# A minibinder on the loops of a DUF2911 protein

The binder covers a patch of loops on a bacterial DUF2911 domain-containing protein, where lysines and arginines lie alongside exposed aromatic rings. All structures and outcomes here come from computational prediction and may not match real binding.

Target: MSKSTWILALAVTLLAADVPRADAKVAAPPARGDDSKRKSKNGKADGTVGGVRVLVQYGRPEVRGRKVFGELVSWGKLWRAGANEATTVTFYRDAKVEGRKIKAGSYALFAVPGKKKWVFVFNKQPKQWGAYKHDKGKDALRVTVKPKASKHTEALTFDVGKKKVTLRWAKVSVGFRVSR

Starting binder: NRLDRIGFLEPDEIESFIAWLRENEGDSDEGRQAARDLLAQMRQRAARDPRFLSAEAVRQLRAFL

The two are predicted to dock like this:
Amino acid sequence: MSKSTWILALAVTLLAADVPRADAKVAAPPARGDDSKRKSKNGKADGTVGGVRVLVQYGRPEVRGRKVFGELVSWGKLWRAGANEATTVTFYRDAKVEGRKIKAGSYALFAVPGKKKWVFVFNKQPKQWGAYKHDKGKDALRVTVKPKASKHTEALTFDVGKKKVTLRWAKVSVGFRVSR
Amino acid sequence: NRLDRIGFLEPDEIESFIAWLRENEGDSDEGRQAARDLLAQMRQRAARDPRFLSAEAVRQLRAFL
Repeated sequence: MSKSTWILALAVTLLAADVPRADAKVAAPPARGDDSKRKSKNGKADGTVGGVRVLVQYGRPEVRGRKVFGELVSWGKLWRAGANEATTVTFYRDAKVEGRKIKAGSYALFAVPGKKKWVFVFNKQPKQWGAYKHDKGKDALRVTVKPKASKHTEALTFDVGKKKVTLRWAKVSVGFRVSR
Repeated sequence: NRLDRIGFLEPDEIESFIAWLRENEGDSDEGRQAARDLLAQMRQRAARDPRFLSAEAVRQLRAFL
């Protein structure tokens, strides 16, 4: 190889070694399966909430004229907050959820719906289907929040807002506050 | 029953779950037990909606076992 080829290869290697990597401290969340044949399509919400970048990846079930909370989704029971693979929430730095600390990383997000209160459950095993393999011993955090009535939302939707991550589906809106 | 925590919303979720089991549980005792439990739940659900017990899903589960 020519001297120029060696010098160029060395320069490229040094530049690559010096480039900061955005995800050097946080592993990528689990990939979701192909949704081309799914009725409940994959969804993604990516934004900055409370000064923390958060990525939510989830399945988007539709109401389809059915009764959701109290029928399709039982009151008081753990629910995958989505469809198909577990909903995942990735915090790209250490954060607080409802004022409680959580480490940077990916979590499975579950919910326990209630008429007056909901519990959001952040679990350290993000790679699972629904809540099938939920291990309570791997729950990193549980936070209690109050739901609000909302206008009808046909497809389950997560929004990453300025202060809250919010889930909307059917006539319910419920979320958790995120801060640094 | 672990499968009660899944709460399948649509029949296509059955095939999606089987694909997940194959990829993530492989050839294991845990995976085979999940497949047997799933077949039992599919028969229960099919009483109300036959689409929960498709011939293709049954073939995929039997090949997994």

Each step mutates the template, meaning the best design so far, and is compared with it. Target residues are identified as such, and all others belong to the 65-residue binder.

## Helix 2 and its surroundings

Step 1 introduces W20→F/V58→I, and the binder is predicted to bind more readily. W20, in helix 2, rests on target Q128 and W129. F20 keeps that footing and also reaches target E85 and K127, while D37 settles against target Y132. Position 58, in helix 4, stays clear of the target. The smaller ring may fit better, though the mutations are not tested separately. This becomes the template.

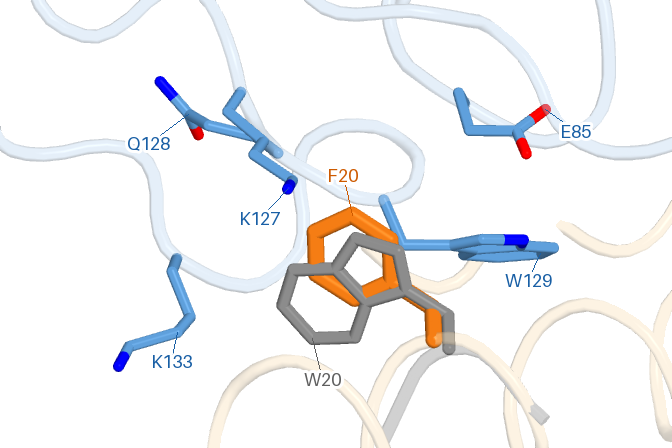
W20→F near target E85, K127, Q128 and W129, with the old side chain gray, the new one orange and target residues blue. Throughout, dashed lines are the polar contacts of just the one model drawn; only those that persist from model to model count as bonds in the text.

Step 2, I6→L/L9→I/D27→G/E30→D, is probably a better binder by prediction. Position 6, in helix 1, shifts from target Y132 to W129. Loop position 9 gives up target P61 and a backbone hydrogen bond to R66, also for W129. Nearby F8 moves onto target L72 and R66, and takes over from G7 the backbone hydrogen bond to target R80. In helix 3, D30 forms a salt bridge with target K133, which E30 only grazes. Loop position 27 makes no lasting contact. The reseated loop and new charge pair may both help, and the whole set is carried forward.

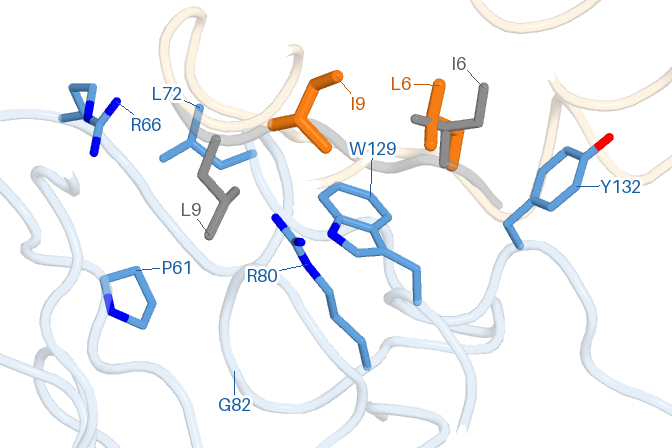
L9→I and I6→L near target P61, R66, W129 and Y132.

Following F20→W/Q33→N in step 3, the binder is expected to bind less tightly. Tryptophan keeps the phenylalanine's contacts and adds target E85, but I9 leaves target W129, and E13 and S16 lose hydrogen bonds to target N84. Position 33, in helix 3, only brushes target Y132 either way. Together with step 1, this suggests that the larger ring unsettles its neighbors. The template keeps F20 and Q33.

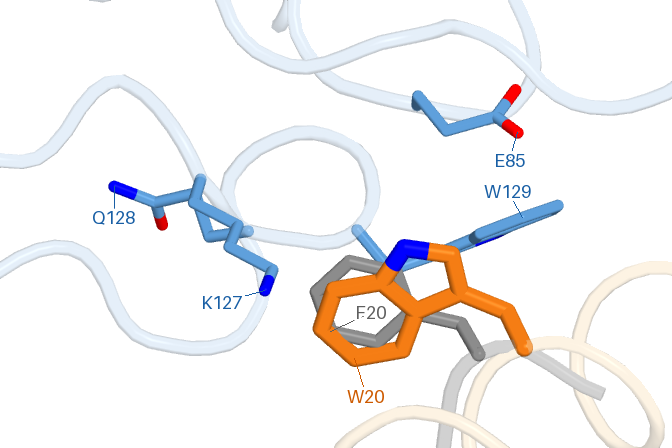
F20→W among target E85, K127, Q128 and W129.

Step 4, Q41→Y, is annotated as affinity-enhancing in the model. Neither side chain at this helix 3 position holds a contact with the target. Elsewhere, S16 gains packing on target W129, while L6 loses it and F8 leaves target R66. These shifts do not readily explain the gain. Y41 joins the template.

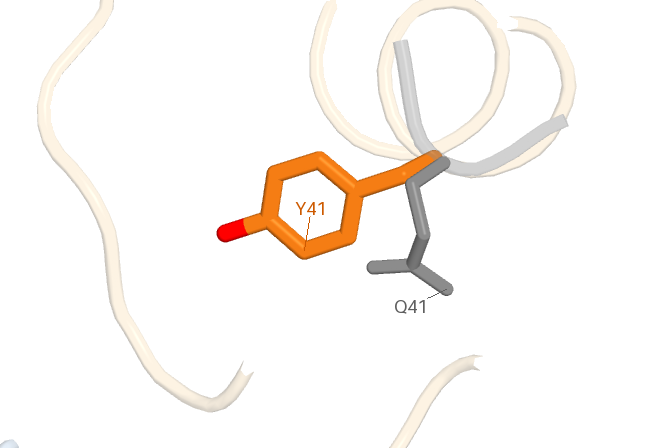
Q41→Y, with no target residue close enough to draw.

## Helix 2 around target R80 and N84

Step 5 brings D12→L/E13→F, and predicted binding comes far less readily. In the template, D12 hydrogen-bonds to the backbone of target K39. E13 forms a salt bridge with target R80, hydrogen-bonds to the backbone of target N84 and lies against target W129. Hydrophobic side chains cannot supply those polar bonds, a likely reason that the model finds no reliable placement for this variant. It is dropped.

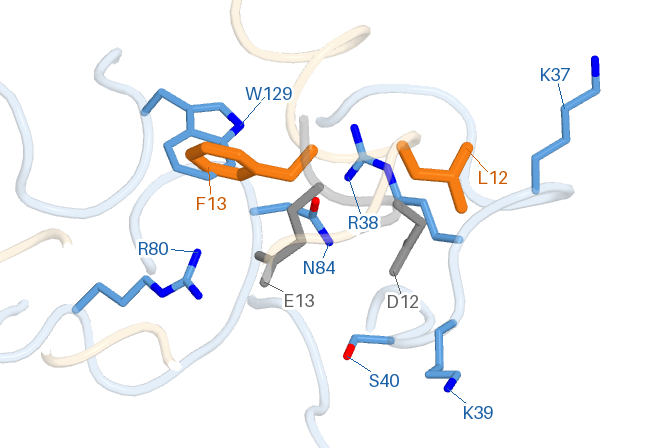
E13→F and D12→L, laid onto the template's pose near target K39, R80, N84 and W129.

Step 6, F8→L/I9→T/E13→D/S16→N, is computed to be a much worse binder. D13 keeps its charge but loses target R80 and N84, perhaps because it is too short. N16 still touches target W129 but lacks the serine's hydrogen bonds to target R38, N84 and W129. In the loop, L8 moves from target L72 to W129 and T9 does the reverse. No single loss can be blamed, and the template stands.

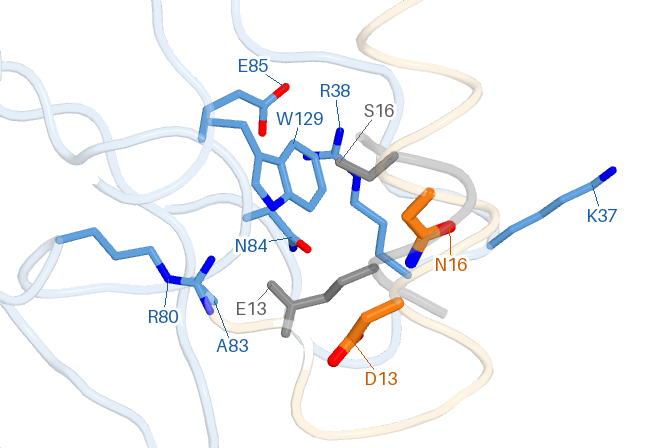
S16→N and E13→D near target R38, R80, N84 and W129.

With S16→I alone in step 7, the binder is expected to hold much less tightly. Isoleucine leans on target R38 and W129 but has no hydroxyl for hydrogen bonding, and E13 also loses hold of target N84. This spot appears to suit a small polar group better than hydrophobic bulk. S16 stays.

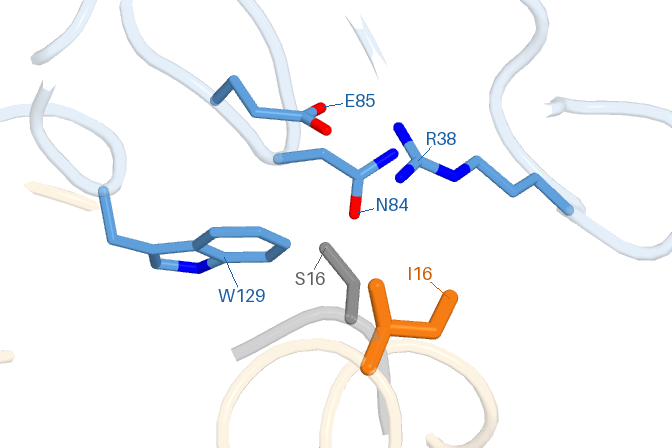
S16→I among target R38, N84, E85 and W129.

## Across the helices and connecting loops

Step 8, S54→N/A55→P, is predicted to preserve affinity. Both positions lie where a loop enters helix 4, and neither engages the target before or after, which fits the neutral result. The template is unchanged.

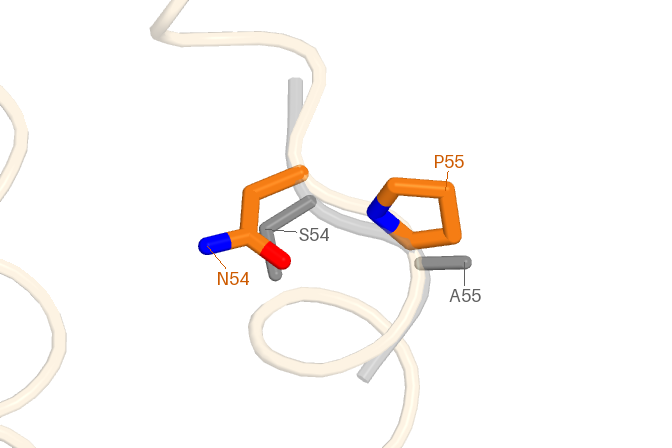
S54→N and A55→P, with no target residue within drawing range.

Step 9 makes R5→K/L6→I/S16→T/N24→Q, and the modelled binder binds about as before. Positions 5 and 6 remain on target Y132. Q24, in helix 2, lies against target K127 where N24 forms a hydrogen bond. T16 retains a hydroxyl and the hydrogen bonds to target N84 and W129. Since threonine is branched like isoleucine, the missing hydroxyl looks like the trouble in step 7. These mutations are not adopted.

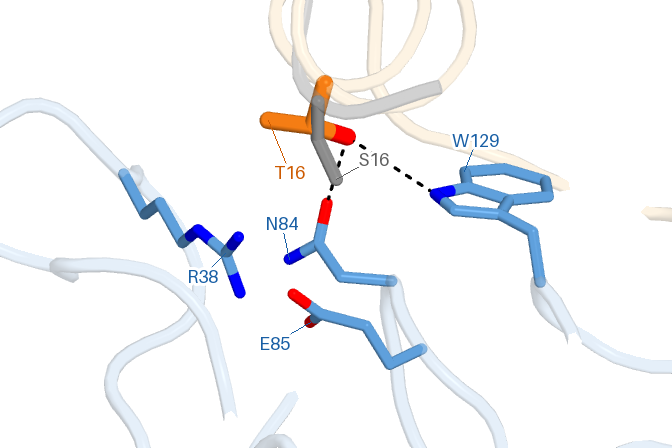
S16→T beside target R38, N84, E85 and W129.

Step 10, F52→Y/A63→Q, is probably neutral according to the model. Loop position 52 and helix 4 position 63 have no steady hold on the target, so the added polar groups find no partner there. The template stays.

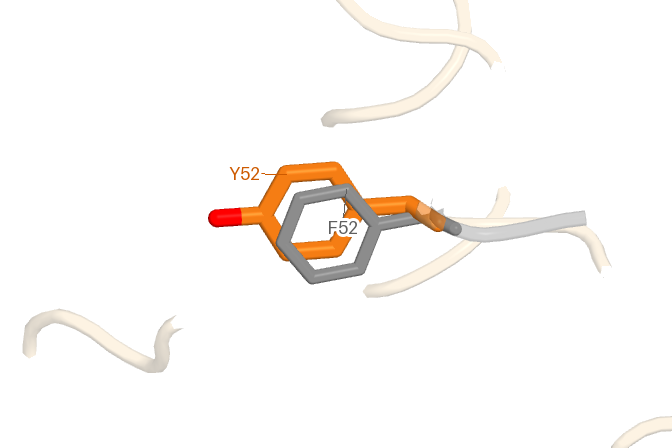
F52→Y, too far from the target for any of its residues to be drawn.

Following F8→Y/E13→H/E25→K/R51→F in step 11, predicted binding is far weaker. Y8 keeps the phenylalanine's contacts and adds a hydrogen bond to target R66, while loop residue F51 removes a like charge near target K39. However, H13 loses target R80 and N84, and loop residue K25 loses the glutamate's salt bridge to target K133. The lost acids plausibly outweigh any benefit on this basic surface, and the variant is set aside.

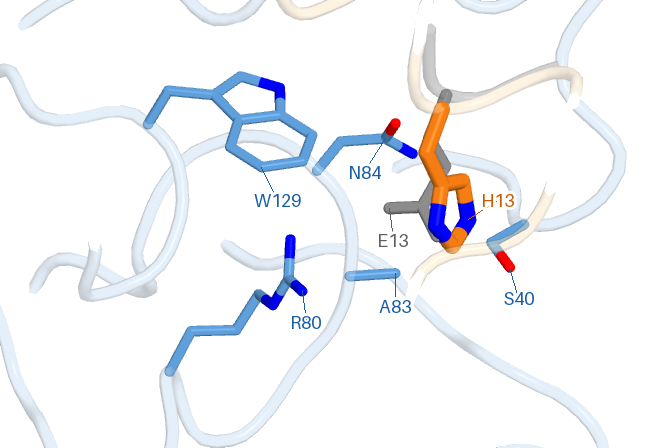
E13→H near target R80, N84 and W129.

Step 12, E15→A/A40→E, is annotated as preserving computed affinity. These positions, in helices 2 and 3, make no lasting target contact in either form. An acid seems to matter mainly where it has a partner. The template is retained.

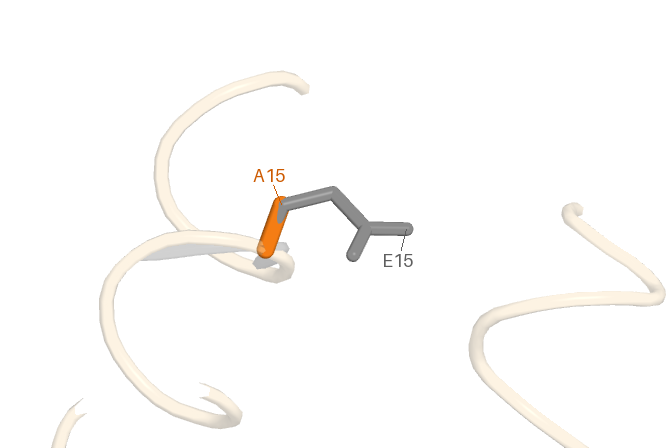
E15→A, with no target residue near enough to show.

## The first loop and its flanking helices

Step 13 tests F8→L alone, and the binder is predicted to bind far less readily. F8 sits on target L72, with its backbone hydrogen-bonded to target R80. L8 only skims target R80 and W129, G7 takes over the backbone bond, and I9 comes off target W129. The aromatic ring apparently seats the loop, so this mutation could explain much of step 6. F8 stays.

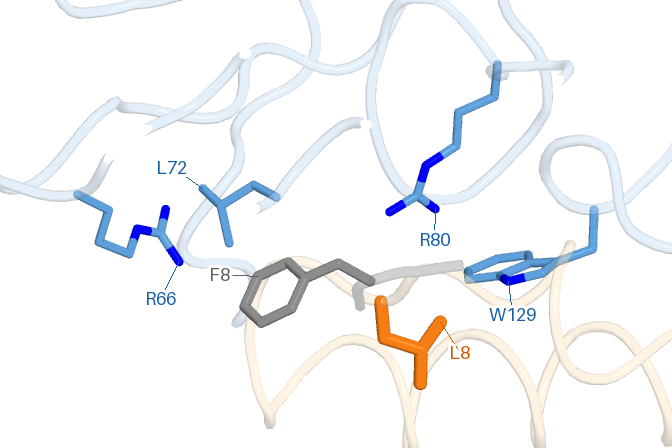
F8→L among target R66, L72, R80 and W129.

Step 14, I9→S/F17→Y/F20→M/E23→D, is probably a much worse binder in the model. S9 trades packing on target W129 for a backbone hydrogen bond to target R66, and F8 loses its usual contacts. In helix 2, Y17 keeps target W129 but loses Y132, and M20 keeps target W129 but loses K127 and Q128. Position 23 remains out of contact. Thinner hydrophobic packing is a plausible shared cause, and nothing is carried forward.

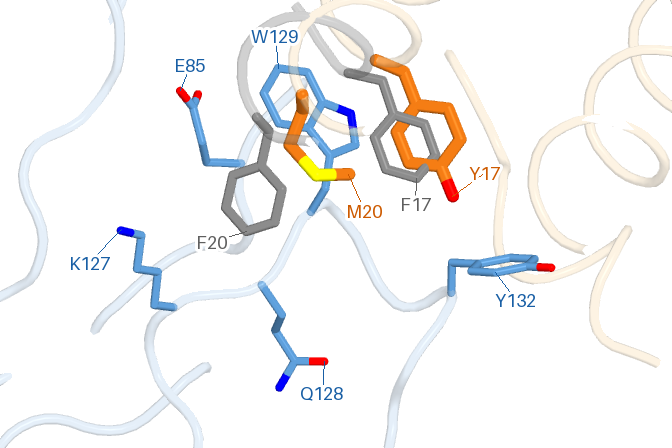
F20→M and F17→Y near target K127, Q128, W129 and Y132.

After R5→I/F8→L/F17→Q/F20→H in step 15, the binder is expected to bind far less tightly. It has no dependable pose, so its new contacts are unknown. The mutations replace R5 on target Y132 and the phenylalanines covering target L72, W129 and Y132. Because F8→L is costly by itself, the others' share is unclear. The template stands.

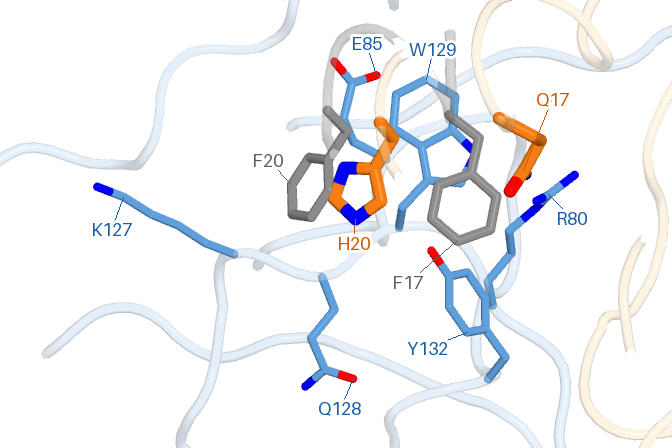
F20→H and F17→Q near target Q128, W129 and Y132.

Step 16, R5→K/E10→V, is predicted to lower affinity sharply. K5 lies on target Y132 as R5 does. Loop residue E10 forms salt bridges with target R64 and R66, whereas V10 merely grazes target K39 and R66. With R5→K tolerated in step 9, the lost acid is the likelier cause. The variant is discarded.

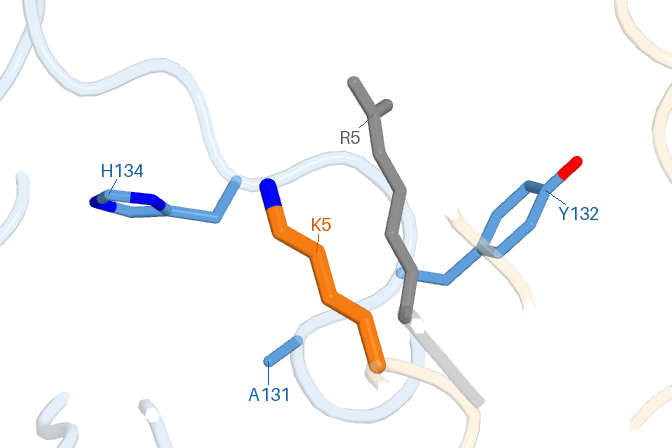
R5→K near target A131, Y132 and H134.

Step 17 makes E10→K alone, and the modelled binder binds much less readily. The salt bridges give way to a positive charge beside target R64. Valine and lysine both lack the carboxylate, which suggests that these arginines need an acidic partner. E10 stays.

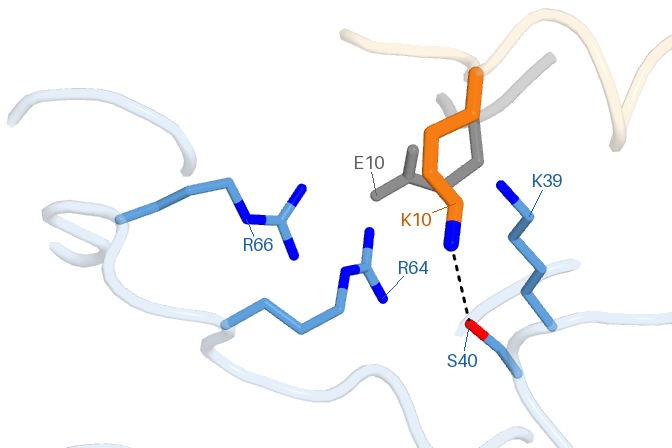
E10→K near target K39, R64 and R66.

## The interface as a whole

The best design comes from step 4 and carries I6→L/L9→I/W20→F/D27→G/E30→D/Q41→Y/V58→I. It is predicted to bind far better than the starting binder, with a confidently modelled interface.

Final binder: NRLDRLGFIEPDEIESFIAFLRENEGGSDDGRQAARDLLAYMRQRAARDPRFLSAEAIRQLRAFL

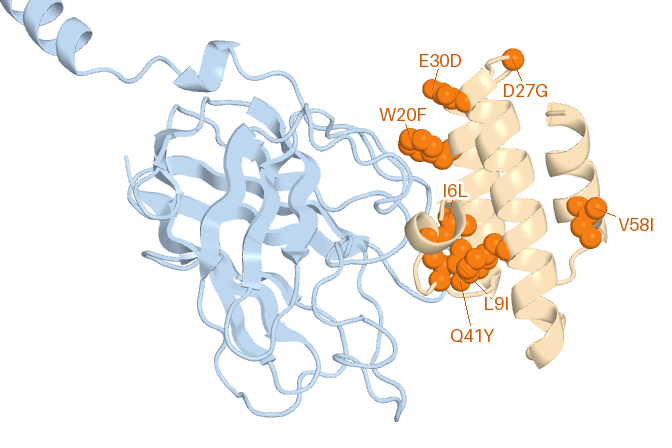
The final complex, with the target pale blue, the binder pale orange and side chains that differ from the start as orange spheres.

The predictions favor hydrophobic packing bordered by well-placed acids. Single mutations give the clearest support for an aromatic ring at position 8 against target L72, an acid at 10 facing target R64 and R66, and a small hydroxyl side chain at 16 beside target N84 and W129. They also favor Y41, for reasons the contacts leave open.

Combined mutations point to glutamate at 13 for target R80 and N84, and to I9, F17 and F20 around target W129, with F17 also covering target Y132. D12 at target K39, and E25 and D30 at target K133, complete the polar rim, though their individual worth is untested.

The changes to avoid, by these predictions, are leucine at 8, loss of the acid at 10, hydrophobic bulk at 16 and, less certainly, a shorter or uncharged residue at 13 or tryptophan at 20. Positions 15, 40, 52, 54, 55 and 63 tolerate the substitutions tried.